Redesigning an antibody against a putative protease inhibitor

The starting design is an antibody Fv modelled against a helical surface of a putative protease inhibitor from Gammaproteobacteria, possibly a single domain of that protein.

Target: MMSIPYADNLKASKFAFQSYAALVLARQQKAPLGALREIWEHRADAASGLPLLQLGVALKTMGDATRGEEAIVLALKTPRIVMSGYGWVITVVHCATTR

Starting design: VH: DVQLQESGPSLVKPSQTLSLTCSVTGDSITSGYWSWIRKFPGNRLEYMGYVDIDGDASYNPSLKSRISITRDTSKNQYYLDLNSVTTEDTATYYCANSSFSYWGQGTLVTVSA VL: DIVLTQSPATLSVTPGNSVSLSCRASQSVQVFLHWYQQKSHESPRLLIKYVDILVSGIPSRFSGSGSGTDFTLSINSVETEDFGMYFCQQQYGTVYTFGGGTKLEIK

Folding the sequences together gives this model.
């Protein structure tokens, strides 16, 4: 049976949205470090390197270079993630499709 | 530099509540997540849970009905309460930050009649 | 829970020789696998994070490799201060778990 990682998909989408928002707000100096660090604690939810890179830049921009650099390094180690450029992973329930 | 120090009783009787304190210096406990870990005789480590930036806790499901992790931001301390202990809860208890890069020195708690 | 199985349970080595310690996960933990050293009467010390990133201040004779479910900690030219317990830990699942440990002892 092909399982559908629905909960993982929602967590990955949330992380991607939060990381993008973190970058946007950090560029305006409006991203509090506490909020960025909260997102960072959920880094295992990332489905691709892009959200991690965005969060890493946001962290560095707001003054947490240590976590920021760790996020960037982790982003580079996450090369097998689904479709780049998407903040979402869309899962379709199909028993006939395999990878 | 961040330091963590566990404190509390070294002996607890079965059925009682084990209560420990972790005192944190060199960082604010509102700046990240803070964890409890224990090491049983025989070197088995168990992650117990954490308190988050908002003061909300998350627990290992194996302990969920018995465990409470709380904090006091004015004292820069966080706490472990483990209810209804048995001799199988005898362990060395550690506090640690979320990355596990800083650990307390550990405190042995023996549960014995 | 994600189970981490470390092998061997005990590894005896003469200083100067190299060793490898195994950690196998019951399901993929991707790159969220970390290694700790614990000497007698000390707290665990983080050695390697995210499979292969050496923590600042840890000697370069330590290295990590692997991915997904199979991971290795390597110590090139073991020194006398390296004897003790080694644990792997995963931070991918909703509950963090540790391996059962490998004791590195003098042969």
């Amino acid at each position: 049976m092909m399982s559908i990682p629905y909960a993982d998909n929602l967590k990955a989408s949330k992380f991607a949205f939060q990381s993008y928002a973190a970058l946007v707000l950090a560029r305006q100096q409006k991203a509090p470090l506490g909020a960025l660090r909260e997102i960072w604690e959920h880094r295992a939810d990332a489905a691709s390197g892009l959200p991690l890179l965005q969060l890493g830049v946001a962290l560095k921009t707001m003054g947490d270079a240590t976590r920021g650099e760790e996020a960037i390094v982790l982003a580079l180690k996450t090369p097998r993630i689904v479709m780049s450029g998407y903040g979402w992973v869309i899962t379709v329930v199909h028993c006939a499709t395999t990878r | 530099d961040v330091q963590l120090q566990e404190s509390g009783p070294s002996l607890v009787k079965p059925s009682q509540t084990l209560s420990l304190t972790c005192s944190v210096t060199g960082d604010s406990i509102t700046s990240g997540y803070w964890s409890w870990i224990r090491k049983f005789p025989g070197n088995r480590l168990e992650y117990m849970g954490y308190v988050d930036i908002d003061g909300d806790a998350s627990y290992n499901p194996s302990l969920k009905s018995r465990i409470s992790i709380t904090r006091d931001t004015s004292k820069n301390q966080y706490y472990l309460d483990l209810n209804s202990v048995t001799t199988e809860d005898t362990a060395t208890y550690y506090c640690a930050n979320s990355s596990f890069s800083y650990w307390g020195q550990g405190t042995l708690v023996t549960v014995s009649a | 829970d994600i189970v981490l199985t470390q092998s061997p349970a005990t590894l005896s080595v003469t200083p100067g020789n190299s060793v490898s310690l195994s950690c196998r996960a019951s399901q993929s933990v991707q790159v969220f696998l970390h290694w700790y050293q614990q000497k007698s009467h000390e707290s665990p010390r983080l050695l390697i994070k995210y499979v292969d990133i050496l923590v600042s201040g840890i000697p370069s004779r330590f290295s990590g490799s692997g991915s997904g479910t199979d991971f290795t900690l390597s110590i090139n030219s073991v020194e006398t201060e390296d004897f003790g317990m080694y644990f792997c830990q995963q931070q991918y699942g909703t509950v963090y778990t540790f391996g059962g440990g490998t004791k590195l002892e003098i042969k």

Numbering is sequential along each chain. H: and L: mark the heavy and light chains, and residues without a prefix belong to the target. All structures and effects on binding come from computer modelling, not measurement.

In the heavy chain, H:Y33 hydrogen-bonds to E38 and H42, H:I53 rests against R37 and E38, and H:S98 hydrogen-bonds to E41. The acidic H:D52 and H:D54 lie near the like-charged E38. In the light chain, L:F32 and L:Y50 cover L74, L:Y50 and L:Q91 hydrogen-bond to R43, and L:K49 and L:D52 form salt bridges with E70 and K77, respectively. Each mutant is made from the best design so far and compared with it.

1. What does H:I53P/L:Y50F do to the two CDR2 loops? Result: The mutant is expected to be a much weaker binder and is dropped. It cannot be placed reliably on the target, so its contacts are unknown. Proline may distort the loop beside R37 and E38, while phenylalanine lacks the hydroxyl of L:Y50, which hydrogen-bonded to R43 and E70. Either could matter.

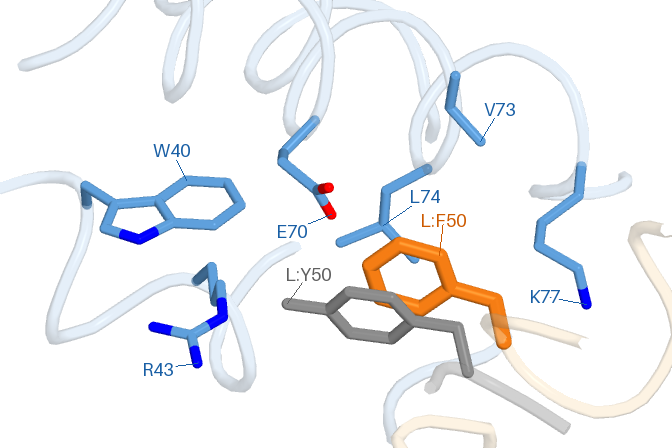
L:Y50F near R43, E70, L74 and K77, with the old side chain gray, the new one orange and target residues blue. In every panel, a dashed line is a polar contact in that particular model; the text follows the consensus of the predictions, so the two can differ.

2. How does H:Y33G/L:D52H fare? Result: It is predicted to diminish binding sharply and is set aside. The model finds no convincing arrangement. Glycine has no side chain to reach E38, E41 and H42, and histidine lacks the negative charge that paired with K77, so both are plausible causes.

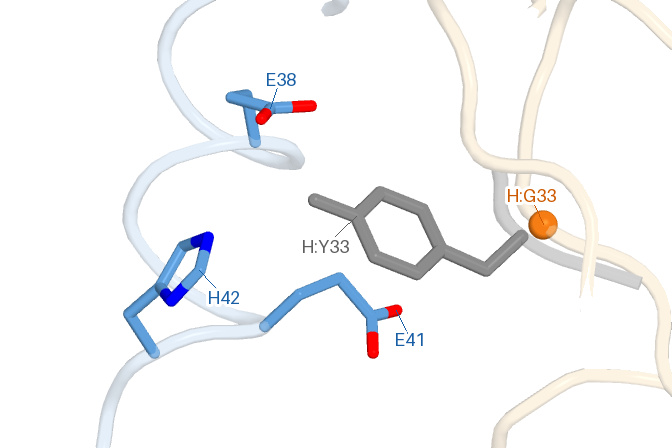
H:Y33G laid onto the earlier design's pose, beside E38, E41 and H42.

3. What about H:S31G/L:V31I, one replacement in each CDR1? Result: A far weaker binder is expected, and it is not kept. Its placement is uncertain. H:S31 only grazed R37 and R67, and L:V31 only grazed L74 and K77, so the old contacts do not explain the loss.

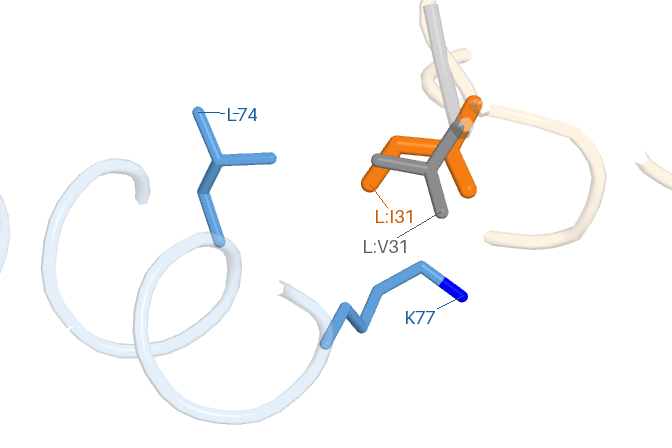
L:V31I beside L74 and K77.

4. What happens when H:Y33R/H:I53K adds two positive charges? Result: The pair is predicted to boost binding and becomes the best design so far. H:R33 keeps the tyrosine's hydrogen bond to H42 and forms salt bridges with E38 and E41. H:K53 lies against G34 and E38, and the H:S31 backbone gains a hydrogen bond to R37. Positive charge probably suits this crowd of acids, though the replacements cannot be credited separately.

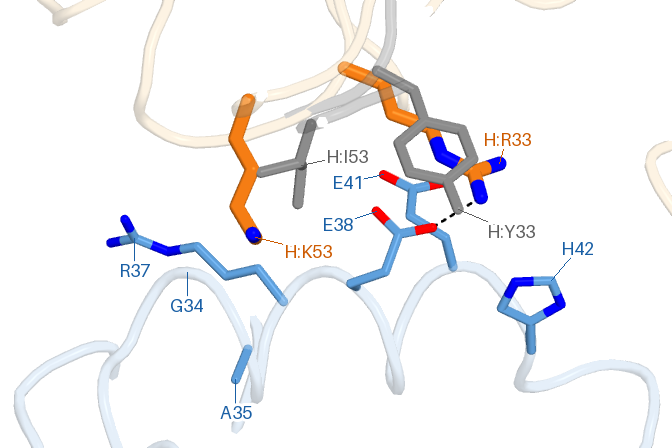
H:Y33R/H:I53K with G34, R37, E38, E41 and H42.

5. What follows from H:S98L in CDR-H3? Result: This replacement is predicted to diminish binding greatly, so serine stays. Leucine cannot make the serine's hydrogen bond to E41 and hardly reaches it, and H:R33 also loses its salt bridge to E41. The likely cost is two polar contacts with nothing in exchange.

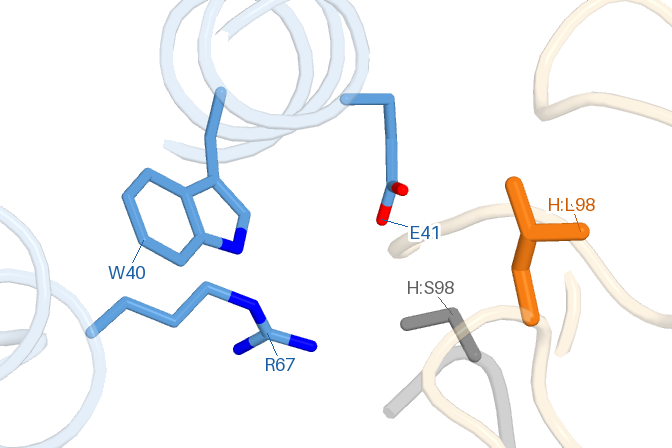
H:S98L among W40, E41 and R67.

6. And H:S98W/L:I53T? Result: Predicted binding is essentially unchanged, and the mutant is not adopted. Tryptophan gives up the E41 hydrogen bond but lies against W40, T66 and R67. L:T53 retains contact with V73 and adds a hydrogen bond to K77, while the H:S31 backbone switches from R37 to R67. The new contacts may offset the loss.

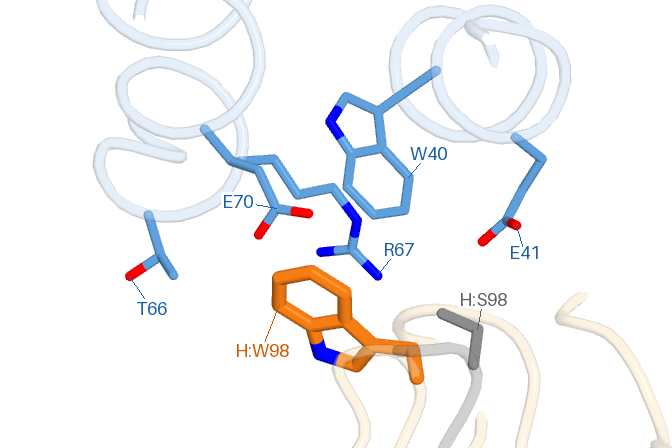
H:S98W with W40, E41, T66 and R67.

7. How does the framework replacement L:K49H affect things? Result: The mutant is expected to bind about equally well, and lysine stays. The salt bridge to E70 becomes simple packing, while H:D27 and H:S31 gain polar contacts with R37. The bridge seems dispensable, or its loss is compensated.

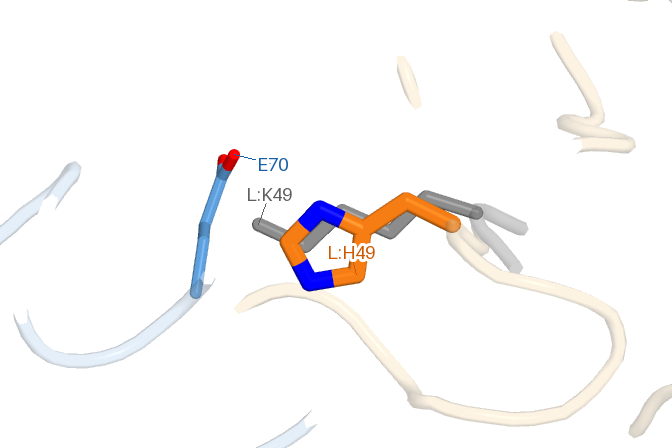
L:K49H next to E70.

8. What comes of H:R33H/L:V31I? Result: The mutant is expected to be a much weaker binder and is discarded. The shorter, mostly neutral histidine hydrogen-bonds to E38 but loses both salt bridges and the bond to H42. L:I31 adds contact with L74, while the H:S31–R37 and L:Y50–K77 contacts disappear. Lost charge pairing is a likely cause, but L:V31I was also present in mutant 3.

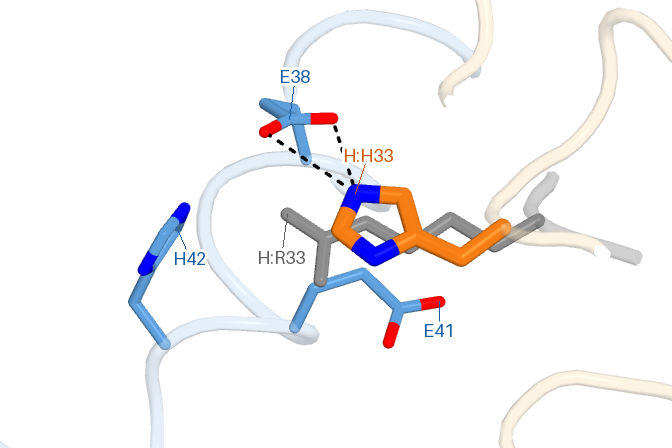
H:R33H facing E38, E41 and H42.

9. Where does H:S31A/L:D52F lead? Result: It is predicted to diminish binding steeply and goes no further. H:A31 touches R37 without the former backbone hydrogen bond. L:F52 rests on P79 instead of pairing with K77, and L:Y50 loses K77 too. A new H:D27–R37 salt bridge apparently cannot make up for these losses.

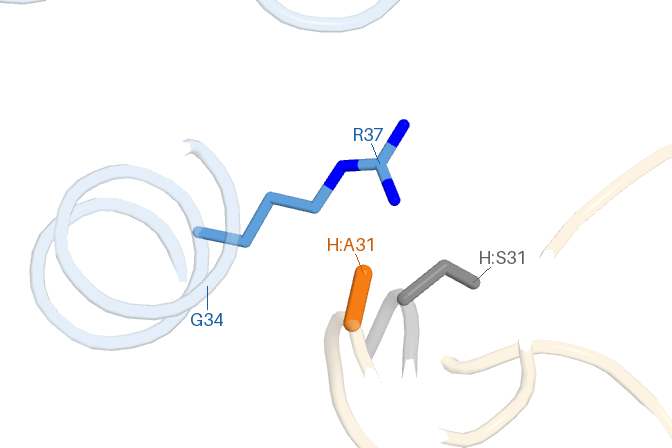
H:S31A near G34 and R37.

10. What is the effect of L:D52E/L:Y92L? Result: Expect a far weaker binder, which is not retained. Glutamate preserves the K77 salt bridge, and leucine in CDR-L3 brushes A44 just as tyrosine did. The contacts offer no explanation, although they show that keeping a charge pair is no guarantee.

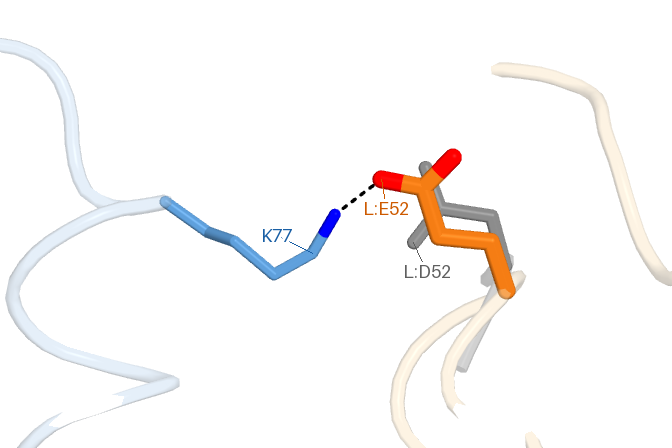
L:D52E beside K77.

11. How about H:S31G/L:Y92D? Result: These replacements are predicted to diminish binding and are left behind. Glycine keeps the backbone hydrogen bond to R37, and aspartate still only skims A44. The cause is unclear, though added loop flexibility or the missing aromatic ring could contribute.

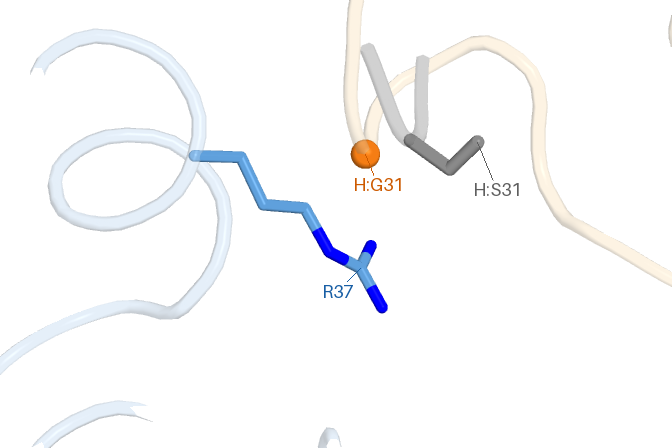
H:S31G beside R37.

12. What does L:Y50N do alone? Result: Little change in binding is predicted, and tyrosine stays. Asparagine loses the hydrogen bonds to R43 and E70 but still touches L74, and its backbone bonds to K77. H:D27 and H:S31 gain contacts with R37. The tyrosine's hydrogen bonds therefore look replaceable, which makes them a doubtful explanation for mutant 1.

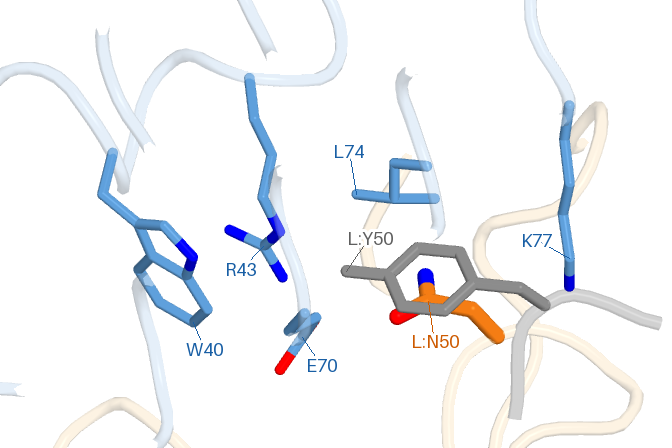
L:Y50N among R43, E70, L74 and K77.

13. Does H:S31T make a difference? Result: The mutant is expected to be a comparable binder and is not taken up. Threonine, which also carries a hydroxyl, hydrogen-bonds to R37 and packs against it, and H:D27 pairs with that arginine. The extra methyl group seems to be tolerated without benefit.

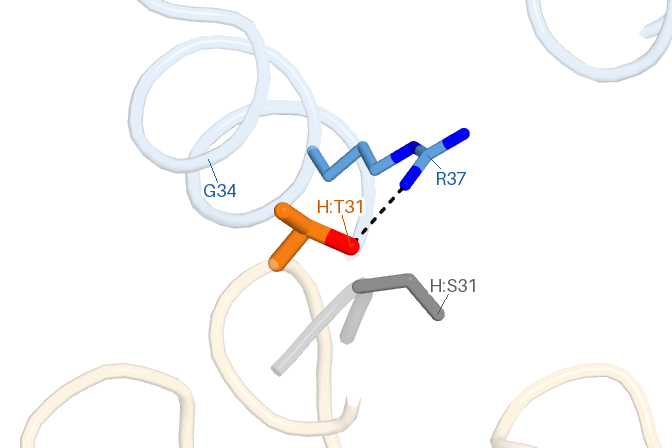
H:S31T with G34 and R37.

14. What does H:S99I/H:S101D bring to CDR-H3? Result: The mutant is expected to be a stronger binder and is now the best design so far. Serine scarcely reached W40, whereas isoleucine nestles against W40, T66 and R67. H:D101 comes just within reach of T66, and H:D27 and H:S31 gain polar contacts with R37. Better filling beside W40 is a plausible reason, but the aspartate may contribute too.

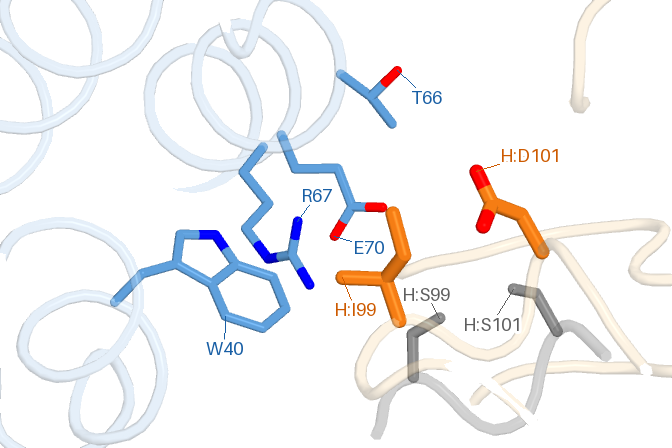
H:S99I/H:S101D near W40, T66, R67 and E70.

15. How does H:R33K, an exchange of positive side chains, compare? Result: It is predicted to diminish binding, so arginine remains. Lysine keeps the salt bridge to E38 but merely packs against E41. Arginine's broad guanidinium group can span both glutamates, which suggests that shape matters along with charge.

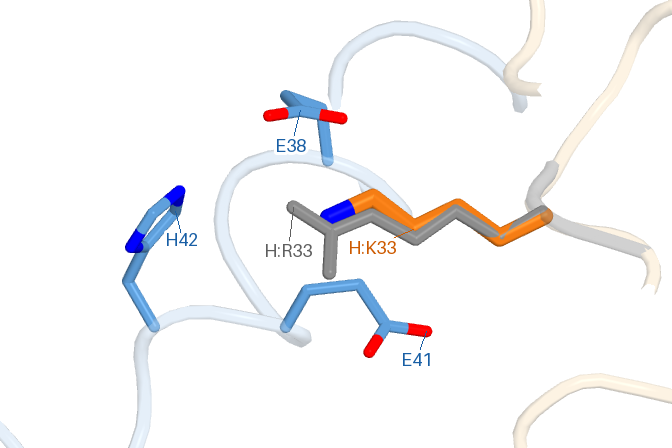
H:R33K facing E38, E41 and H42.

16. What happens with H:S98L/L:F32L? Result: A much weaker binder is expected, and the mutant is dropped. H:S98 by now bonds to both E41 and R67, while leucine holds neither, and H:I99 loses T66. L:L32 keeps A44 and L74 but loses R43. Since H:S98L alone had a large predicted cost, the light-chain replacement cannot be judged.

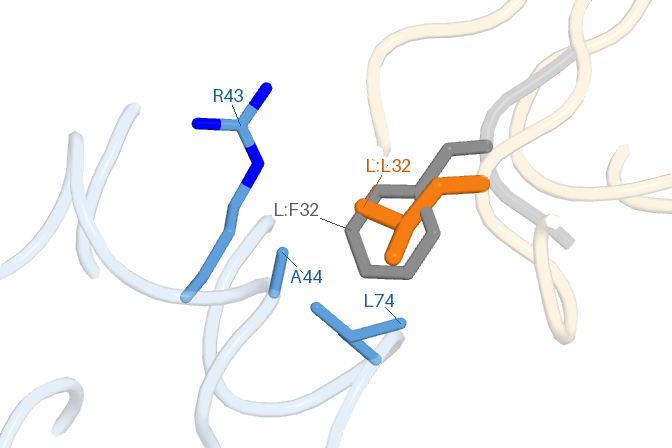
L:F32L beside R43, A44 and L74.

17. What does H:I99T change? Result: It is predicted to boost binding and is carried forward. Threonine keeps the packing on W40 and R67 and gives up T66, so the contacts alone do not explain the gain. A smaller, polar, still branched side chain may sit more comfortably beside the charged R67.

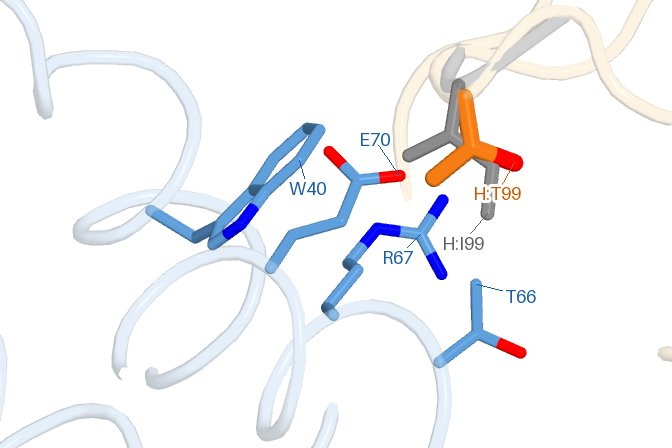
H:I99T among W40, T66, R67 and E70.

18. How does H:D27F/H:S98N turn out? Result: The pair is predicted to diminish binding severely and is not kept. Phenylalanine forfeits the R37 salt bridge, and the H:S31 backbone loses R37 as well. Asparagine bonds to E41 but not R67, which also slips away from H:T99. A looser hold on both arginines probably underlies the drop, though each replacement's share is unknown.

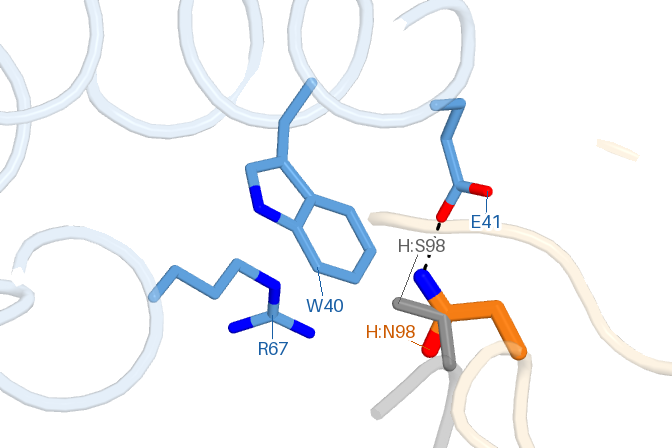
H:S98N with W40, E41 and R67.

The best design overall is mutant 17, which differs from the start by H:Y33R/H:I53K/H:S99T/H:S101D. It is expected to be a far stronger binder than the starting design, and its interface is modelled with confidence.

Final design: VH: DVQLQESGPSLVKPSQTLSLTCSVTGDSITSGRWSWIRKFPGNRLEYMGYVDKDGDASYNPSLKSRISITRDTSKNQYYLDLNSVTTEDTATYYCANSTFDYWGQGTLVTVSA VL: DIVLTQSPATLSVTPGNSVSLSCRASQSVQVFLHWYQQKSHESPRLLIKYVDILVSGIPSRFSGSGSGTDFTLSINSVETEDFGMYFCQQQYGTVYTFGGGTKLEIK

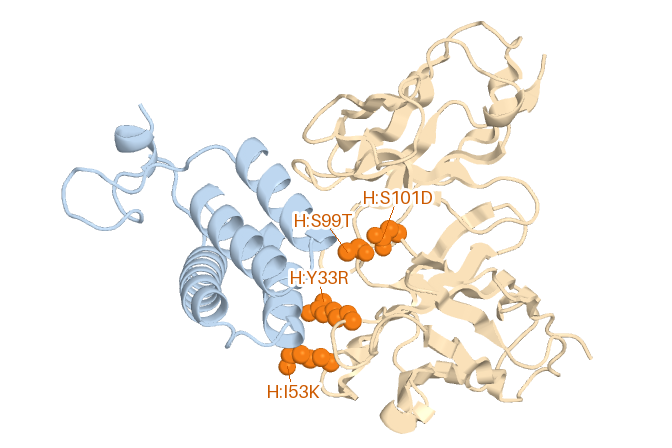
The whole final complex, with the target pale blue, the binder pale orange and side chains that differ from the start as orange spheres.

The predictions favor arginine at H:33, spanning E38 and E41, with lysine at H:53 beside E38. They favor serine at H:98, bonding to E41 and R67, and threonine at H:99 against W40 and R67, accompanied by H:D101. R37 is held by H:D27 and by serine or threonine at H:31.

On the light chain, the favored design keeps L:F32 over R43, A44 and L74, L:Q91 bonded to R43, and L:D52 paired with K77. L:K49 and L:Y50 appear more flexible, accepting histidine and asparagine, respectively.

The predictions argue against H:S98L and H:R33K, each unfavorable alone. Glycine or histidine at H:33, proline at H:53, glycine or alanine at H:31, L:V31I, and replacements of H:D27, L:D52 or L:Y92 also call for caution, although these were tested only in pairs.